The target is an HPr family phosphocarrier protein from Bacillaceae.

Target sequence: MILERFTVTDKMGIHARPATKLVQTANKFTSNIYLGFGETQVNMKSITGIMTLGIAEGMNIEVMTEGEDEREAFQTLCELIEKECIGISSKAIS

Starting antibody Fv, with each chain numbered sequentially: VH: EVQLQQSGPELVKPGASVKVSCKASGYTFNLLFNYWVKQNHGESLEWIAYISLENGKAFYNQKFQGKATVTLDKSSSTAFMHLNSLTSEDSAVYYCARIGFSKPFWGQGTLVTVSA VL: QAVVTQESALTTSPGETVTLTCRSSTGAVTTRYFINWVQEKPDHLFSGLIGVTDRRLPGVPARFSGSLTGDKAVLTITGAQTEDEAIYFCALHYSRNMVFGGGTKLTVL

Structure prediction before any mutation:
Amino acid sequence: MILERFTVTDKMGIHARPATKLVQTANKFTSNIYLGFGETQVNMKSITGIMTLGIAEGMNIEVMTEGEDEREAFQTLCELIEKECIGISSKAIS
Amino acid sequence: EVQLQQSGPELVKPGASVKVSCKASGYTFNLLFNYWVKQNHGESLEWIAYISLENGKAFYNQKFQGKATVTLDKSSSTAFMHLNSLTSEDSAVYYCARIGFSKPFWGQGTLVTVSA
Amino acid sequence: QAVVTQESALTTSPGETVTLTCRSSTGAVTTRYFINWVQEKPDHLFSGLIGVTDRRLPGVPARFSGSLTGDKAVLTITGAQTEDEAIYFCALHYSRNMVFGGGTKLTVL
Repeated sequence: MILERFTVTDKMGIHARPATKLVQTANKFTSNIYLGFGETQVNMKSITGIMTLGIAEGMNIEVMTEGEDEREAFQTLCELIEKECIGISSKAIS
Repeated sequence: EVQLQQSGPELVKPGASVKVSCKASGYTFNLLFNYWVKQNHGESLEWIAYISLENGKAFYNQKFQGKATVTLDKSSSTAFMHLNSLTSEDSAVYYCARIGFSKPFWGQGTLVTVSA
Repeated sequence: QAVVTQESALTTSPGETVTLTCRSSTGAVTTRYFINWVQEKPDHLFSGLIGVTDRRLPGVPARFSGSLTGDKAVLTITGAQTEDEAIYFCALHYSRNMVFGGGTKLTVL
């Protein structure tokens, strides 16, 4: 299990377009993949789960991967989040 | 609120097996994993295994592979841990814990005593 | 495998602020760890305090807080109470490894 925290930088938050990219990427992997928000989490492989959270710009989220391919899933999702300007890693914020 | 109820204490002979249950009640949909933990006589804690509440896939501490088997009955919200080939070194209190992005919830513990 | 180190014992007084630390032998404790703090009271009574580094949940007194400071996880008790006398464990989970600290016995005089 690997975790990372991001601050959402997309001006519209995690709306349909970034949510679709997250879902499509997450579905390439066999690991369990979760989007953490506050005291709850949703399955990142479910567009409905992500869309119901109403995540806005400036909010903090967690990405968790857990399974056989968790390292590959983690790296790919972190790269996607940064390259698509969905968010920036809390570790990258100094 | 989540409540974890474990099965009662076990007194068994060397070479026997035990099965510990952990039933969750209440508000469980925000929890991801069920962990099993051994508390040794020196009060140290060791994790044994965890099981995904979503798909029932288990992961084991290598020290406990072959000793412990963990399973999940989703319909009853009950996790199980089976310990085989017991020795006096397996005498301990065993806990279940359920964890998600919320605080962990712990069972009350199950005392297992292995006595000749 | 990682060794997780905590202070073996700390003594404080009612109303004082006390800080418990949790270090890993393999390097800095970061937000990539799934970090939990648990309290053990007499007769093996375990209660969860903090999840995901800093999340205090309903039912946990506001005087408990979790954080990362430098290279370690930290539990802070702001205004310690006599009922806070207990053993405090940190648990670190990264990748396939979950390791408990040895526990810190907190005495409140």

All structures and outcomes here are computed predictions, and none has been tested in the laboratory.

## Heavy Ser52

What does heavy S52M do in CDR-H2?

Prediction: It diminishes binding. Serine only grazes target Asn32 and Tyr34, while methionine rests against both and Glu66. Heavy Lys57, however, loses its salt bridge to target Glu68, so the added bulk may unsettle the loop.

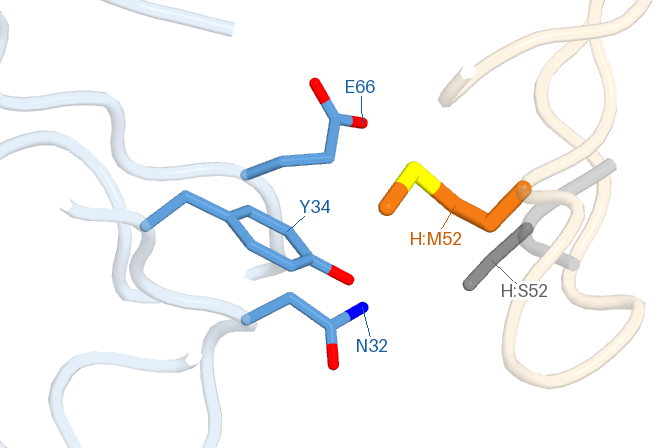
Heavy S52M near target Asn32, Tyr34 and Glu66, with the old side chain gray, the new one orange and target residues blue. Each close-up shows one of several predicted models, with close polar atoms joined by dashes; some don't hold up in repeat predictions, and the text doesn't count them.

## Light Arg55

How does light R55K, in CDR-L2, fare?

Prediction: The effect on binding is positive, and this mutant becomes the baseline. Like arginine, lysine forms a salt bridge with target Glu62 and a hydrogen bond to the Gly38 backbone, close to the like-charged Arg5. Heavy Ser52 gains a hydrogen bond to target Asn32, but the contacts at position 55 do not explain the improvement.

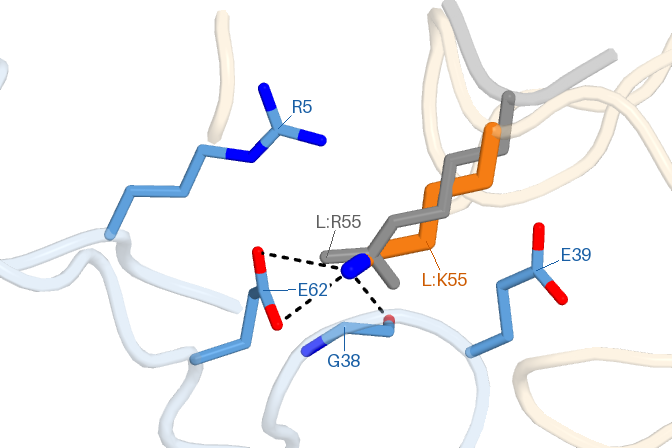
Light R55K with target Arg5, Gly38, Glu39 and Glu62.

## Heavy Phe101

What happens when heavy F101Y adds a hydroxyl in CDR-H3?

Prediction: Binding diminishes sharply. Phenylalanine lies against target Leu3, Gly36, Gln41, Glu62 and Met64. Tyrosine hydrogen-bonds to target Glu62 and the Phe37 backbone, but gives up Leu3 and the backbone hydrogen bond to Gln41. Satisfying the hydroxyl seems to pull the ring out of place.

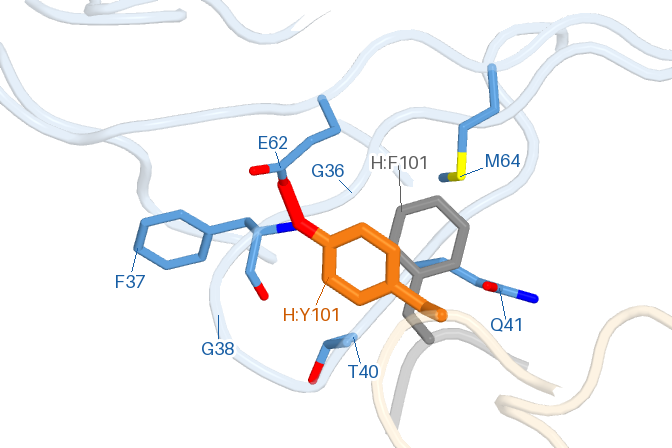
Heavy F101Y among target Gly36, Phe37, Gln41, Glu62 and Met64.

## Heavy Phe33 and light Arg96

What follows from heavy F33E + light R96N, in CDR-H1 and CDR-L3?

Prediction: The mutant is a far weaker binder, with no reliable placement on the target. In the baseline, Phe33 covers target Met1, Met64 and Glu66, while Arg96 is peripheral. An acid facing methionines and a glutamate is a plausible cause, though the replacements are not separated.

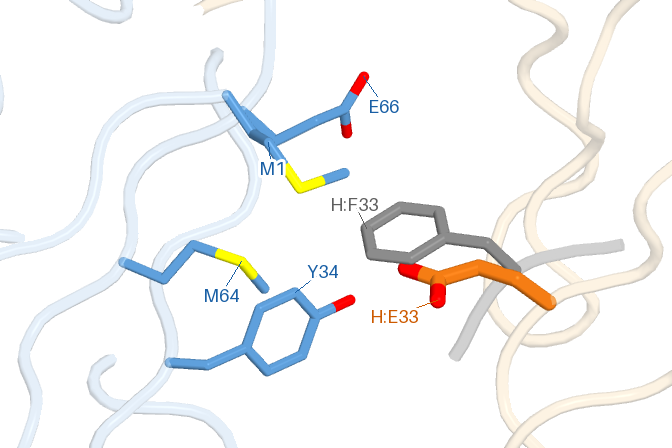
Heavy F33E, laid onto the baseline's pose, beside target Met1, Tyr34, Met64 and Glu66.

## Heavy Leu32 and Tyr35

How does CDR-H1 respond to heavy L32S + Y35M?

Prediction: The pair is highly damaging, and the complex cannot be modelled with confidence. Leu32 normally leans on target Tyr34 and Gln41, whereas Tyr35 just brushes Met1. Tyr35 may support the antibody's own structure, but either replacement could be responsible.

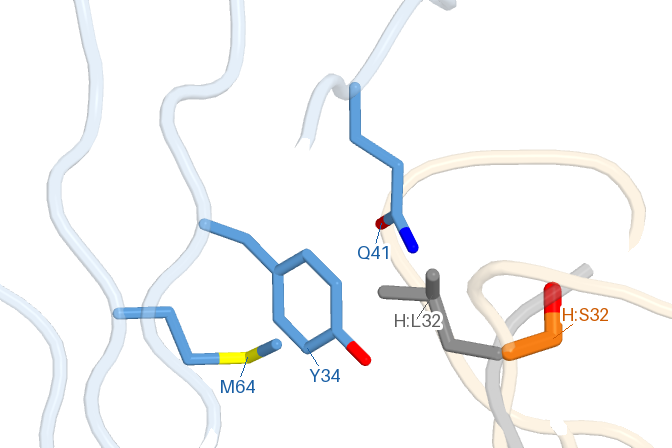
Heavy L32S near target Tyr34, Gln41 and Met64.

## Heavy Phe59 and light Ser95

What comes of heavy F59H + light S95T, in CDR-H2 and CDR-L3?

Prediction: Together they boost binding, and both enter the baseline. Histidine turns a faint contact with target Glu66 into a hydrogen bond. Threonine keeps serine's backbone pairing with target Met1, but trades hydrogen bonds to Glu70 and Arg71 for contact with Ile2, which suits its extra methyl group. Either change may supply the gain.

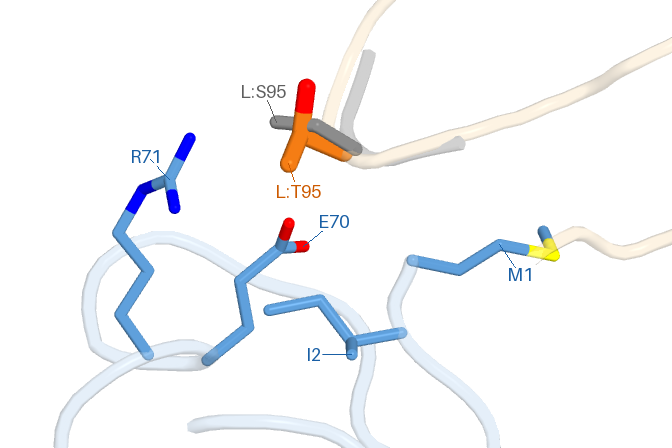
Light S95T with target Met1, Ile2, Glu70 and Arg71.

## Heavy Phe101 and light Val52

What is the effect of heavy F101I + light V52E, in CDR-H3 and CDR-L2?

Prediction: It is strongly negative for binding. Isoleucine keeps much of the ring's footprint and reaches target Tyr34, but loses Leu3 and Thr40. Glutamate also abandons valine's contact with target Leu3 and approaches the like-charged Glu62. Both an uncovered leucine and charge repulsion may contribute.

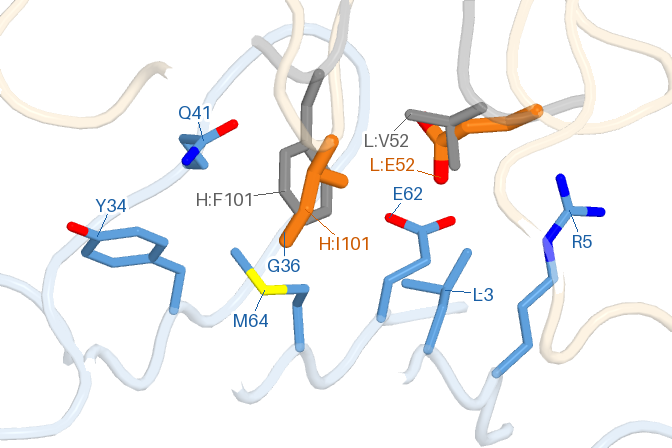
Heavy F101I + light V52E around target Leu3, Arg5, Gln41, Glu62 and Met64.

## Light Tyr33

What does light Y33N do in CDR-L1?

Prediction: It is tolerated, but offers no advantage and is not kept. Tyrosine scarcely reaches target Leu3, and asparagine makes no lasting contact. The ring appears to contribute little.

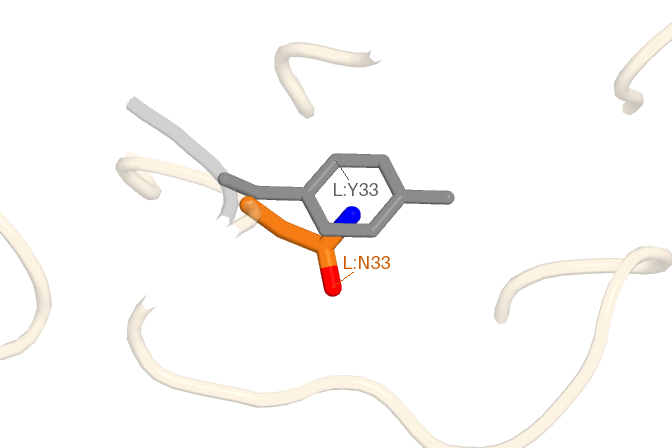
Light Y33N, with no target residue near enough to draw.

## Heavy Tyr50

How does heavy K50 compare with tyrosine when heavy Y50K is made in CDR-H2?

Prediction: The mutant is a much weaker binder. Tyrosine lies against target Glu66 and hydrogen-bonds to it. Lysine forms a salt bridge instead, but heavy Asn30 and Phe101 lose backbone hydrogen bonds to target Gln41, and heavy Ser52 loses its bond to Asn32. The rigid ring may hold an arrangement that a flexible cation cannot.

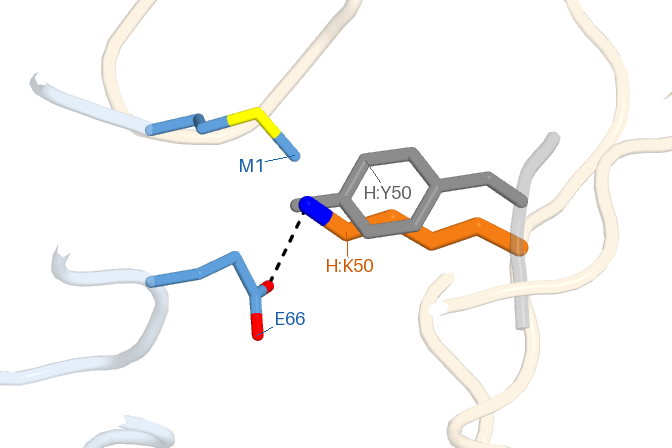
Heavy Y50K beside target Met1 and Glu66.

## Heavy Phe101

What does heavy F101Y do now that the baseline includes heavy His59 and light Thr95?

Prediction: It is again very damaging. Tyrosine bonds to target Glu62 and the Phe37 backbone while leaving Leu3. As before, heavy Phe33 loses target Met64 and heavy Tyr50 loses its hydrogen bond to Glu66, suggesting that the disturbance spreads across the interface.

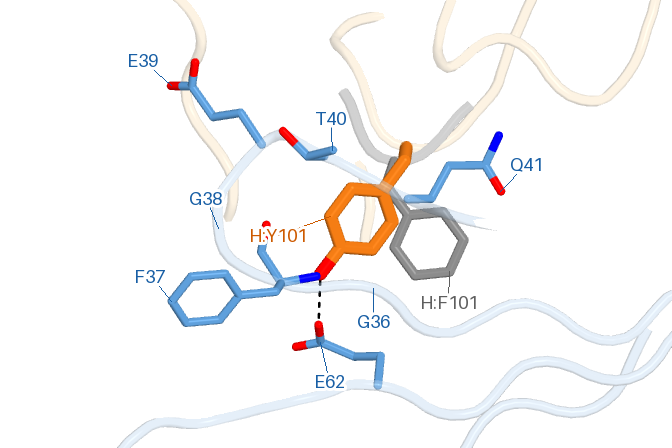
Heavy F101Y with target Gly36, Phe37, Glu39, Gln41 and Glu62.

## Heavy Gly100 and light Arg96

How does heavy G100P + light R96E, in CDR-H3 and CDR-L3, perform?

Prediction: Binding diminishes. Glycine and proline both merely skim target Gln41. Glutamate exchanges arginine's hydrogen bond to the target Gly67 backbone for a salt bridge with Arg71. That exchange may be unfavorable, or proline may constrain the loop carrying heavy Phe101.

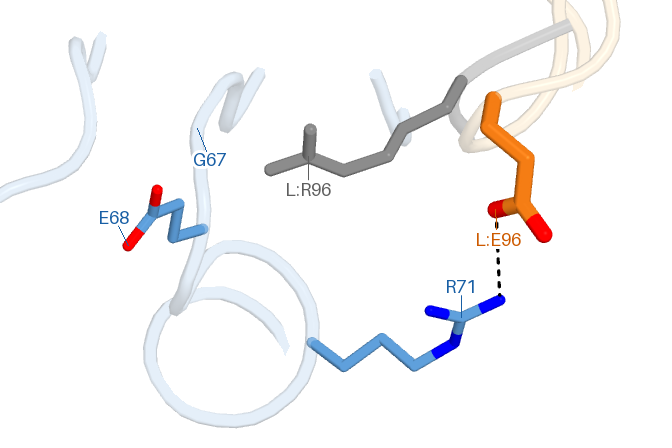
Light R96E near target Gly67, Glu68 and Arg71.

## Heavy Phe33 and light Lys55

Where does heavy F33R + light K55E lead?

Prediction: The effect on binding is severely negative, and no dependable binding geometry emerges. Arginine replaces the ring covering target Met1 and Met64, while glutamate removes the positive partner of target Glu62. Either loss could be costly.

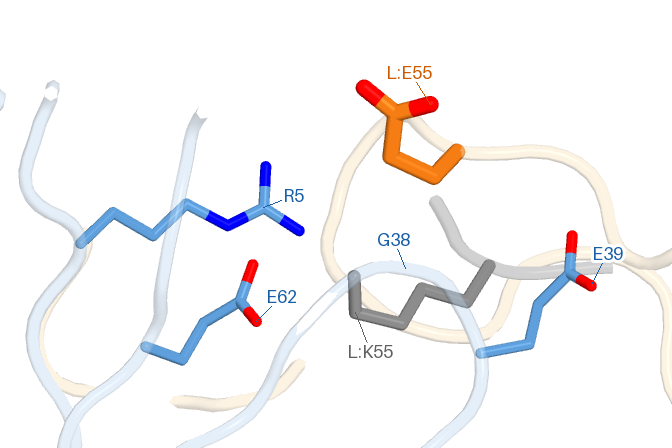
Light K55E, laid onto the baseline's pose, near target Arg5, Gly38, Glu39 and Glu62.

## Light Asp54 and Arg56

What does light D54N + R56G change in CDR-L2?

Prediction: Binding is essentially unchanged, and the baseline stays. Asparagine gives up aspartate's salt bridge to target Arg5 and touches Ile93 instead. Glycine removes only a slight contact with target Glu39. The salt bridge seems dispensable, at least in this combination.

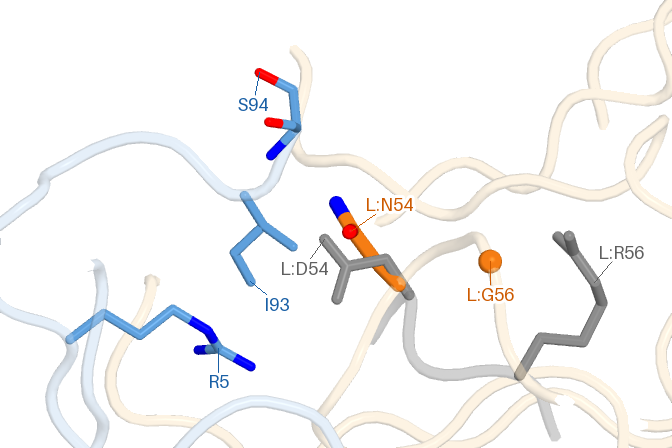
Light D54N + R56G with target Arg5, Ile93 and Ser94.

## Heavy Leu32

What happens when heavy L32D puts an acid in CDR-H1?

Prediction: It is advantageous and joins the baseline. Leucine's contacts with target Tyr34 and Gln41 give way to a hydrogen bond from aspartate to Gln41. Neighboring heavy Leu31 now lies against both residues and bonds to Gln41 through the backbone. The loop apparently rearranges to keep its hydrophobic cover. The earlier setback with serine may therefore reflect its partner Y35M, or something aspartate offers that serine lacks.

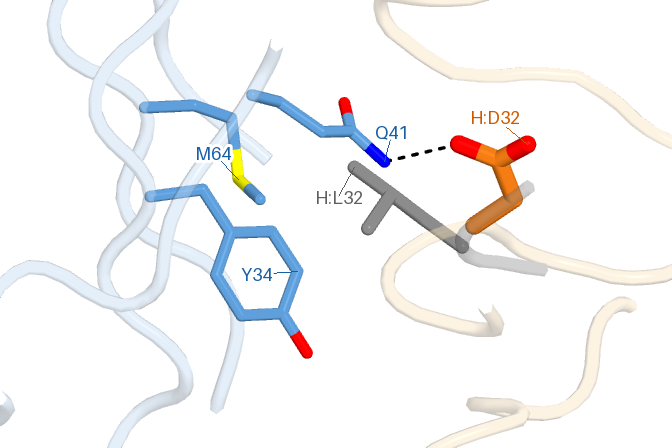
Heavy L32D near target Tyr34, Gln41 and Met64.

## Heavy Pro104 and light Ile35

How does heavy P104I + light I35V, in CDR-H3 and CDR-L1, fare?

Prediction: The mutant is a stronger binder, and both replacements are carried forward. Neither position holds a steady contact with the target, before or after. Light Lys55 settles against target Glu62, while light Phe34 leaves Met64. Any benefit is presumably indirect, and the contacts do not reveal its source.

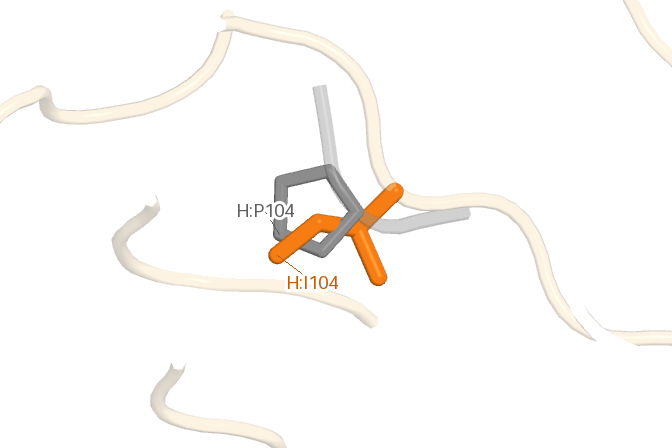
Heavy P104I, with no target residue within drawing range.

## Light Lys55

What does restoring arginine with light K55R do?

Prediction: The effect on binding is neutral, so lysine stays. Arginine keeps the salt bridge to target Glu62 and the bond to the Gly38 backbone, though it lies less snugly against Glu62. Lysine's earlier advantage thus seems to depend on context.

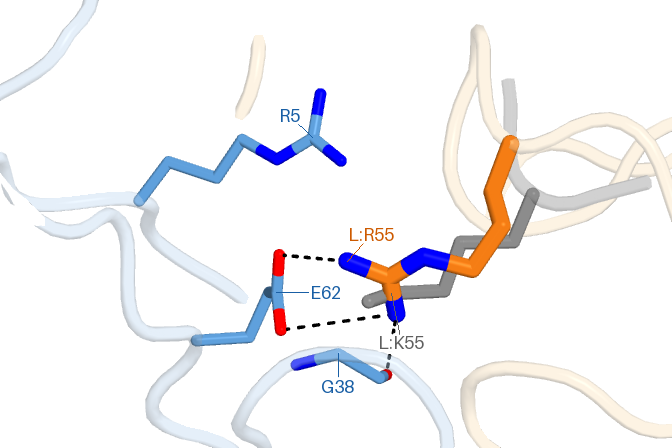
Light K55R with target Arg5, Gly38 and Glu62.

## Heavy Phe33

How does a different ring behave in heavy F33H?

Prediction: It greatly diminishes binding, and phenylalanine is retained. Histidine still touches target Met1 and Glu66 but loses Tyr34 and Met64. This lone replacement suggests a need for a large nonpolar ring, consistent with the glutamate and arginine mutants.

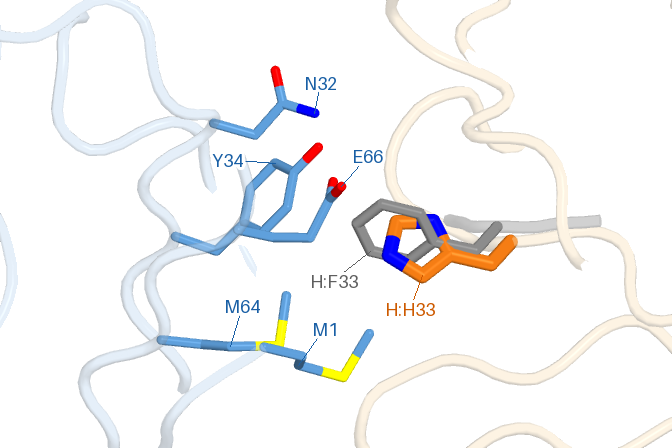
Heavy F33H among target Met1, Asn32, Tyr34, Met64 and Glu66.

## The resulting design

The best design carries heavy L32D + F59H + P104I and light I35V + R55K + S95T. It has a confidently modelled interface and is expected to be a much stronger binder than the starting antibody.

Its sequence is: VH: EVQLQQSGPELVKPGASVKVSCKASGYTFNLDFNYWVKQNHGESLEWIAYISLENGKAHYNQKFQGKATVTLDKSSSTAFMHLNSLTSEDSAVYYCARIGFSKIFWGQGTLVTVSA VL: QAVVTQESALTTSPGETVTLTCRSSTGAVTTRYFVNWVQEKPDHLFSGLIGVTDKRLPGVPARFSGSLTGDKAVLTITGAQTEDEAIYFCALHYTRNMVFGGGTKLTVL

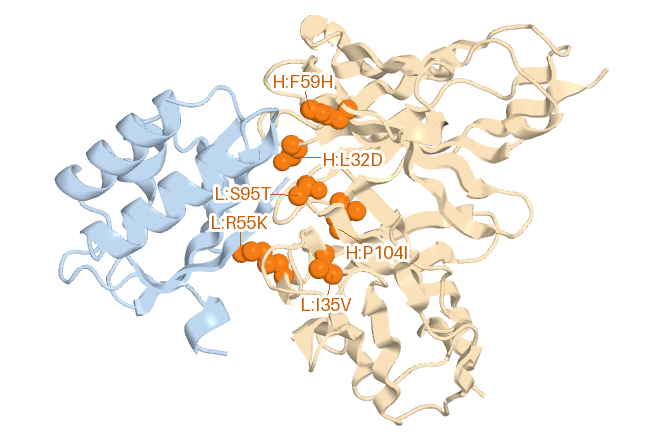
The whole complex, with the target pale blue, the binder pale orange and side chains that differ from the start as orange spheres.

## What the target wants

The predictions favor nonpolar rings over the target's strands: phenylalanine at heavy 33 for Met1, Tyr34 and Met64, and at heavy 101 for Leu3, Gly36 and Met64. Around these, they favor tyrosine at heavy 50 for target Glu66, aspartate at heavy 32 for Gln41 with Leu31 alongside, and lysine or arginine at light 55 for Glu62. Heavy His59 bonding to target Glu66 and light Thr95 touching Ile2 are favored as a pair. Light Arg32 and Thr95 also pair with the backbone of target Leu3 and Met1, respectively, while light 33, 54 and 56 appear more forgiving.

The predictions argue against polar or charged side chains at heavy 33, a hydroxyl on the heavy 101 ring, lysine at heavy 50 and methionine at heavy 52. Acids at light 52 or 55, near target Glu62, also look risky, though they appear only in double mutants. On this surface, a new hydrogen bond or salt bridge is not expected to repay the displacement of a well-seated ring.